The target is a cupin domain-containing protein from Halobacteria, possibly a single domain of it: MSDEYSIVRVDDVEPKPSKSSGTDHVDLVEQLGCTEMRPKVWYLSPGDAMSYHRQTEQEELYYVLRGPGRMKIAGELLDVPEGTAVRIPPETNRQVLNDTDSEHVWLIVGAPPATDDGRPASGDD

The starting binder is a nanobody (VHH): QVQLVESGGGLVQAGGSLRLSCAASGFSLRIIEYWWYRQAPGKEREWVAAITAKHGTTWYADSVKGRFTISRDNAKNTVYLQMNSLKPEDTAVYYCNVLAIIGGRGAEEYWGQGTQVTVSA

Residues are numbered sequentially along each chain, with no antibody numbering scheme. The structures and effects on binding all come from prediction and are at best informed estimates, since nothing has been measured.

The site spans several target strands and loops. The binder's CDR1 meets target Gln95, Tyr52 and the acidic loop carrying Asp99 and Asp101. CDR2 lies against target Ser20, Ser21 and the loop around Asp48. CDR3 reaches target Asp99 and a strand surface formed by Arg70, Lys72, Leu77 and Leu97, while binder framework Trp47 rests on target Pro120.

## Variant 1: T57I+I101V

With T57I+I101V, predicted binding is improved. In CDR2, Ile57 gives up threonine's hydrogen bond to the backbone of target Ser21 but still packs against that residue. In CDR3, the smaller Val101 keeps the contact with target Asp99. Binder Arg30 and Lys54 gain hydrogen bonds to the target's Asp99 backbone and Ser45, respectively. Neither substitution can be credited alone, and both carry forward.

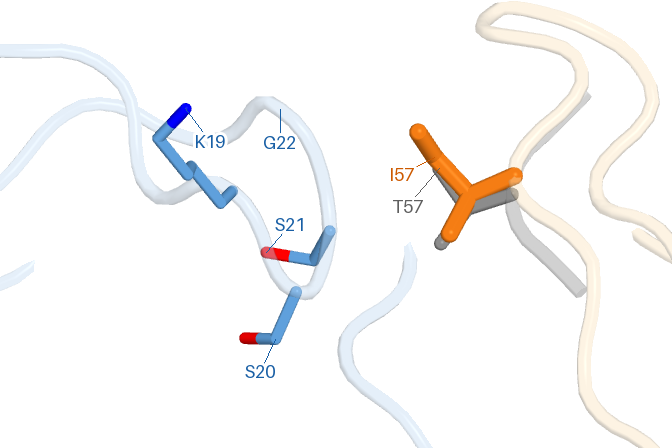
T57I beside target Lys19 to Gly22, with the old side chain in gray, the new one in orange and target residues in blue. Here and below, any dashes link polar atoms that lie close in one sampled model; some don't hold up in repeat predictions, and the text doesn't count them.

## Variant 2: A107W

A107W is predicted to be strongly deleterious. Ala107 in CDR3 sits against target Asp99 and hydrogen-bonds through its backbone to target Arg70 and Asp99. With tryptophan, the binder has no reliable placement. A backbone held this close probably leaves no room for an indole ring.

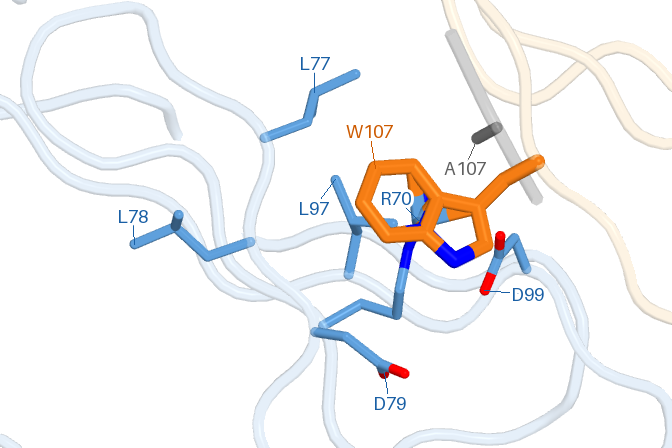
A107W near target Arg70, Leu77, Asp79, Leu97 and Asp99.

## Variant 3: W35S

W35S comes out ahead in the prediction. Trp35 in CDR1 packs against target Tyr52, whereas serine makes no consistent target contact. The contacts do not explain the gain, though removing bulk may let the surrounding surface settle. Ser35 joins the best design so far.

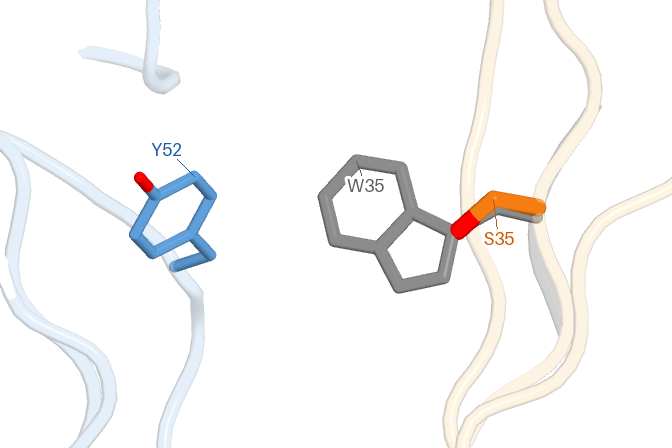
W35S beside target Tyr52.

## Variant 4: I32T

I32T sharply reduces predicted binding. Ile32 in CDR1 lies against target Asp99, and with threonine the modelled complex becomes uncertain. The shorter, more polar side chain may fill this spot poorly, even beside an acidic residue.

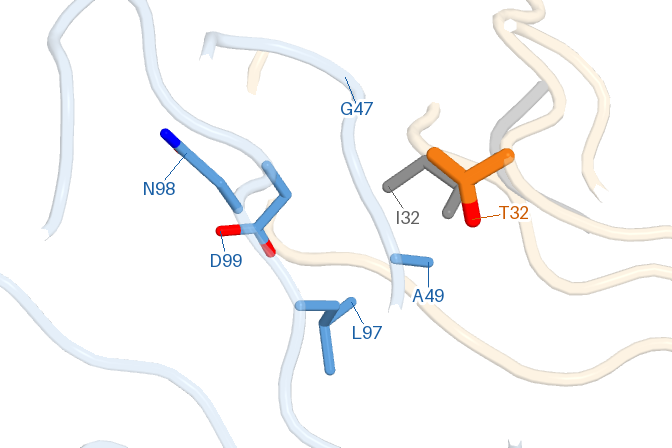
I32T among target Gly47, Ala49, Leu97, Asn98 and Asp99.

## Variant 5: E33Y+I57Y

The pair E33Y+I57Y falls far behind in the prediction. In CDR1, Tyr33 hydrogen-bonds to target Gln95 as glutamate does, and adds packing. Tyr57 widens the contact with target Ser20 and Ser21 to include Lys19 and Gly22. However, binder Lys54 loses its bond to target Ser45, and binder His55 leaves target Gly22. The extra ring contacts bring no net benefit, and this variant cannot separate the two substitutions.

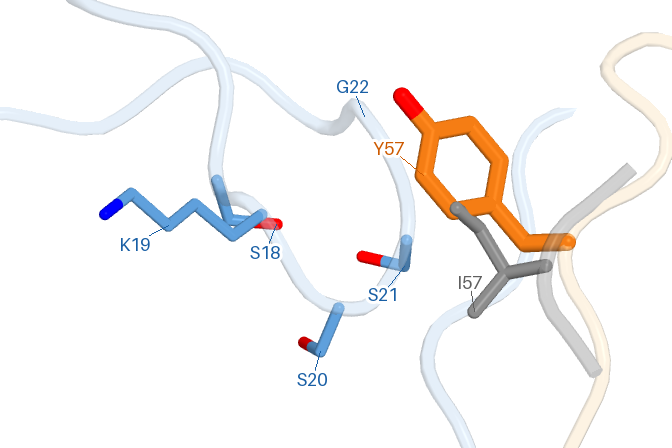
I57Y along target Ser18 to Gly22.

## Variant 6: I57V

I57V leaves predicted binding essentially unchanged. Valine touches target Ser20 and Ser21 just as isoleucine does, so the extra carbon seems to add little. Ile57 stays.

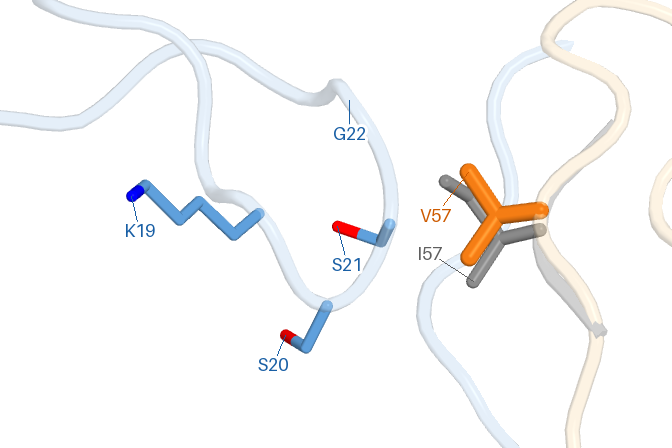
I57V beside target Lys19 to Gly22.

## Variant 7: W59Y+V101N

Together, W59Y+V101N are predicted to be neutral. In CDR2, Tyr59 keeps tryptophan's contact with target Ser51 and adds packing and a backbone hydrogen bond at target Ser20, which binder Ile57 no longer touches. Asn101 trades packing on target Asp99 for a hydrogen bond to its backbone. The new bonds may only repay the cost of taking polar groups out of water. Neither substitution is kept.

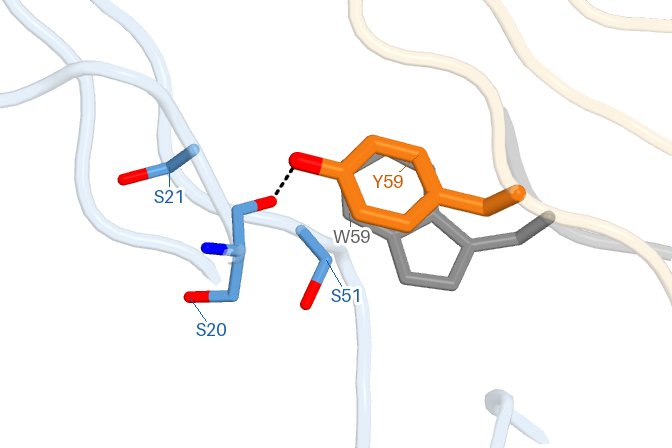
W59Y near target Ser20, Ser21 and Ser51.

## Variant 8: I32V

With I32V, predicted binding is greatly reduced. Valine loses isoleucine's packing on target Asp99 and only grazes target Gly47 and Ala49. Since nonpolar valine fares as poorly as threonine, side-chain reach is the likelier issue at this position.

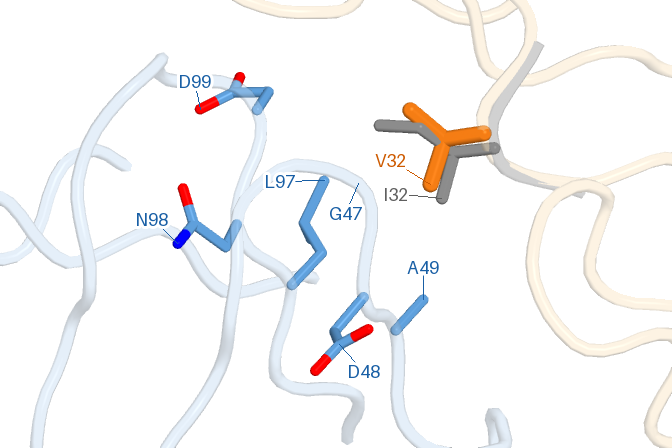
I32V among target Gly47 to Ala49 and Leu97 to Asp99.

## Variant 9: I57Y+V101S

I57Y+V101S comes out about level in the prediction and is not carried forward. Tyr57 again covers target Lys19 to Gly22, with the same lost contacts at binder Lys54 and His55. Ser101 only brushes target Asp99, and binder Glu44 approaches the like-charged target Asp124. Tyr57 is tolerated here, which suggests that E33Y caused the drop in variant 5, although it is not tested alone.

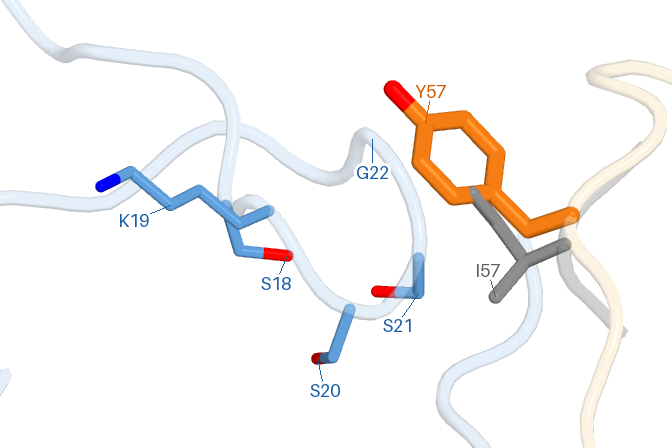
I57Y along target Ser18 to Gly22.

## Variant 10: E108S

E108S is predicted to be neutral. Either side chain at this CDR3 position makes only glancing contact with target Leu77, so there appears to be little to gain or lose. Glu108 stays.

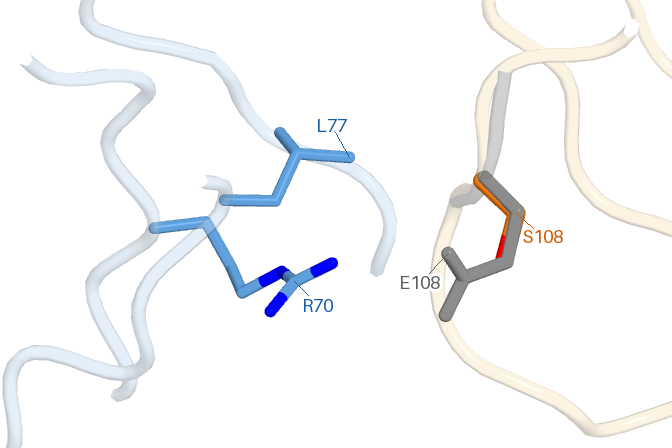
E108S near target Arg70 and Leu77.

## Variant 11: W59M+G106R

W59M+G106R greatly improves predicted binding. Flexible Met59 keeps the contact with target Ser51 and also reaches target Pro120. In CDR3, Gly106 hardly meets the target, whereas Arg106 forms salt bridges with target Asp79 and Asp99, hydrogen-bonds to the backbone of Pro68 and Gly69, and packs against Arg70 and Asp99.

The two acids plausibly outweigh repulsion from target Arg70, which also gains a salt bridge with binder Glu108. Binder Arg30 loses its salt bridge to target Asp101. The arginine network is an attractive explanation, but its share is not isolated. Both substitutions enter the best design so far.

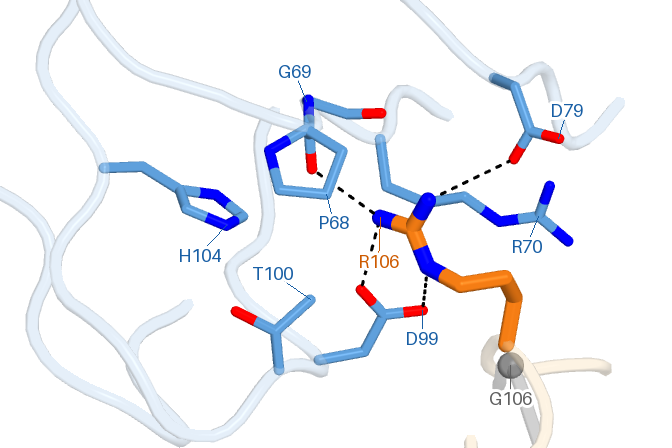
G106R among target Pro68, Gly69, Arg70, Asp79 and Asp99.

## Variant 12: E33R+R106G

E33R+R106G is predicted to be highly deleterious, and no dependable binding geometry emerges. Returning to Gly106 removes the side chain that bridges target Asp79 and Asp99. Arg33 puts a longer, oppositely charged residue where glutamate bonds to target Gln95. Either could contribute, though earlier designs dock with Gly106, which casts suspicion on Arg33.

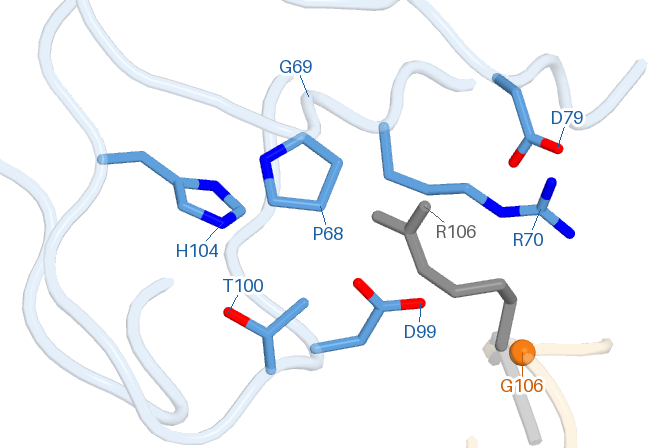
R106G near target Pro68 to Arg70, Asp79 and Asp99, with the variant laid onto the earlier design's pose.

## Variant 13: A107Y

A107Y lands far behind in the prediction. As with tryptophan, the binder's placement becomes uncertain. This supports the inference that an aromatic ring cannot fit where the Ala107 backbone bonds to target Arg70 and Asp99.

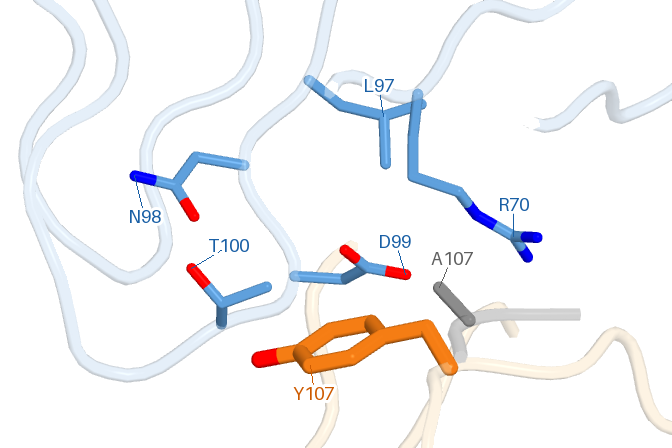
A107Y near target Arg70 and Leu97 to Thr100.

## Variant 14: I57R+L99P

With I57R+L99P, predicted binding drops steeply and the model finds no convincing complex. Binder Leu99 in CDR3 makes a hydrophobic contact with target Leu77 and Leu97, and proline would shrink that contact and constrain the backbone. Arg57 replaces the packing residue at target Ser21 with a positive charge near target Lys19. Proline seems the likelier cause given the tolerance at 57, but the effects are not separated.

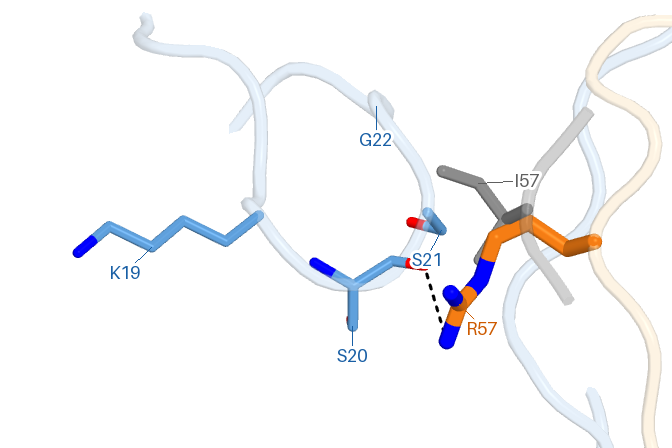
I57R beside target Lys19 to Gly22.

## Variant 15: I57F

Predicted binding is about unchanged by I57F. The ring extends the contact from target Ser21 across Lys19 to Gly22, and binder Arg30 regains its salt bridge with target Asp101. This largely polar stretch seems to offer little reward for more hydrophobic surface, and Ile57 stays.

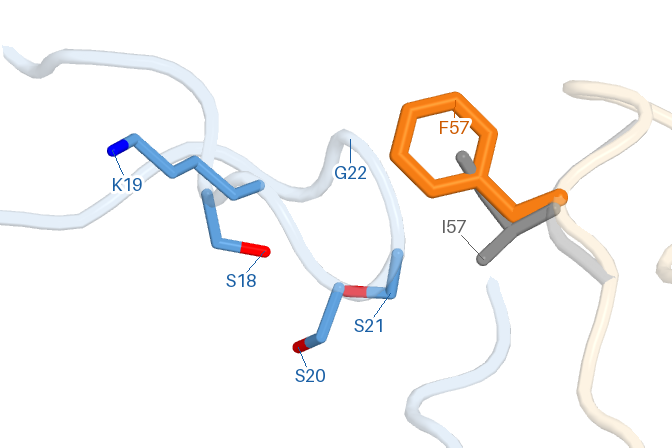
I57F along target Ser18 to Gly22.

## Variant 16: I32L+E109D

I32L+E109D is predicted to be neutral and is not kept. Leu32 retains packing on target Asp99 and adds Gly47 and Leu97, consistent with a need for more reach than valine or threonine offers. In CDR3, Asp109 loses glutamate's packing on target Lys72 but preserves the salt bridge. Small opposing effects could be cancelling.

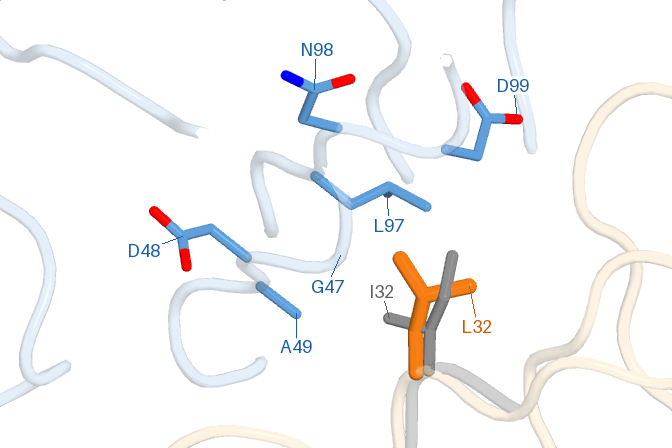
I32L among target Gly47 to Ala49 and Leu97 to Asp99.

## Variant 17: V101P

V101P makes no clear difference to predicted binding. Proline packs against target Asp99 as valine does. Binder Arg30 shifts its hydrogen bond from the backbone of target Asp99 to that of Pro46, and both it and binder Ile32 now touch target Gly47. These exchanges appear to balance, so Val101 stays.

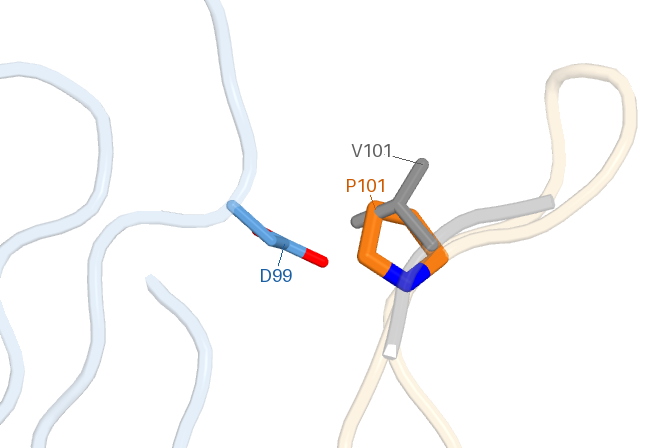
V101P beside target Asp99.

## The resulting design

The best design overall is variant 11, carrying W35S+T57I+W59M+I101V+G106R. It comes out far ahead of the start in the prediction, with a confidently modelled interface.

Its sequence is: QVQLVESGGGLVQAGGSLRLSCAASGFSLRIIEYSWYRQAPGKEREWVAAITAKHGITMYADSVKGRFTISRDNAKNTVYLQMNSLKPEDTAVYYCNVLAVIGGRRAEEYWGQGTQVTVSA

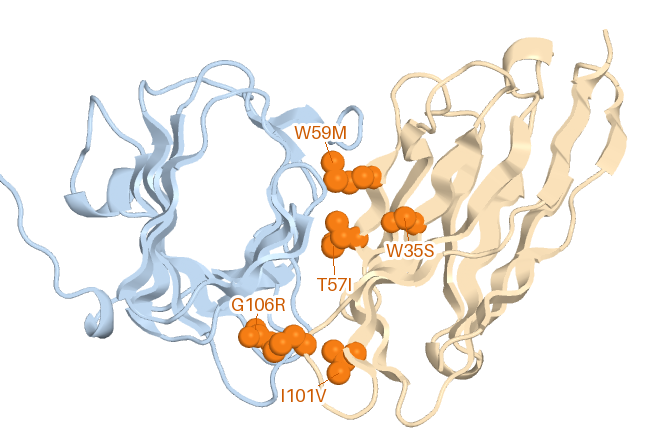
The whole final complex, with the target in pale blue, the binder in pale orange and side chains that differ from the start as orange spheres.

## What the predictions favor

The predictions favor a binder that surrounds target Asp99. That means isoleucine or perhaps leucine at binder position 32, a small residue such as alanine at 107 with its backbone free to bond, and arginine at 106 reaching target Asp79 as well. Arg106 is favored together with Met59, which touches target Ser51 and Pro120.

Nearby, the favored designs keep binder Leu99 on the target's Leu77 and Leu97, binder Glu33 at target Gln95, and an acid at 109 facing target Lys72. Binder Lys54 and His55 engage target Asp48, though neither is varied. At 35, serine is preferred to tryptophan. Positions 57 and 101 accept several side chains, and extra contacts at 57 bring no predicted gain.

The clearest things to avoid are aromatic rings at 107 and shorter side chains at 32. Tyrosine or arginine at 33, proline at 99 and arginine at 57 are also suspect, although each appears only in a paired substitution.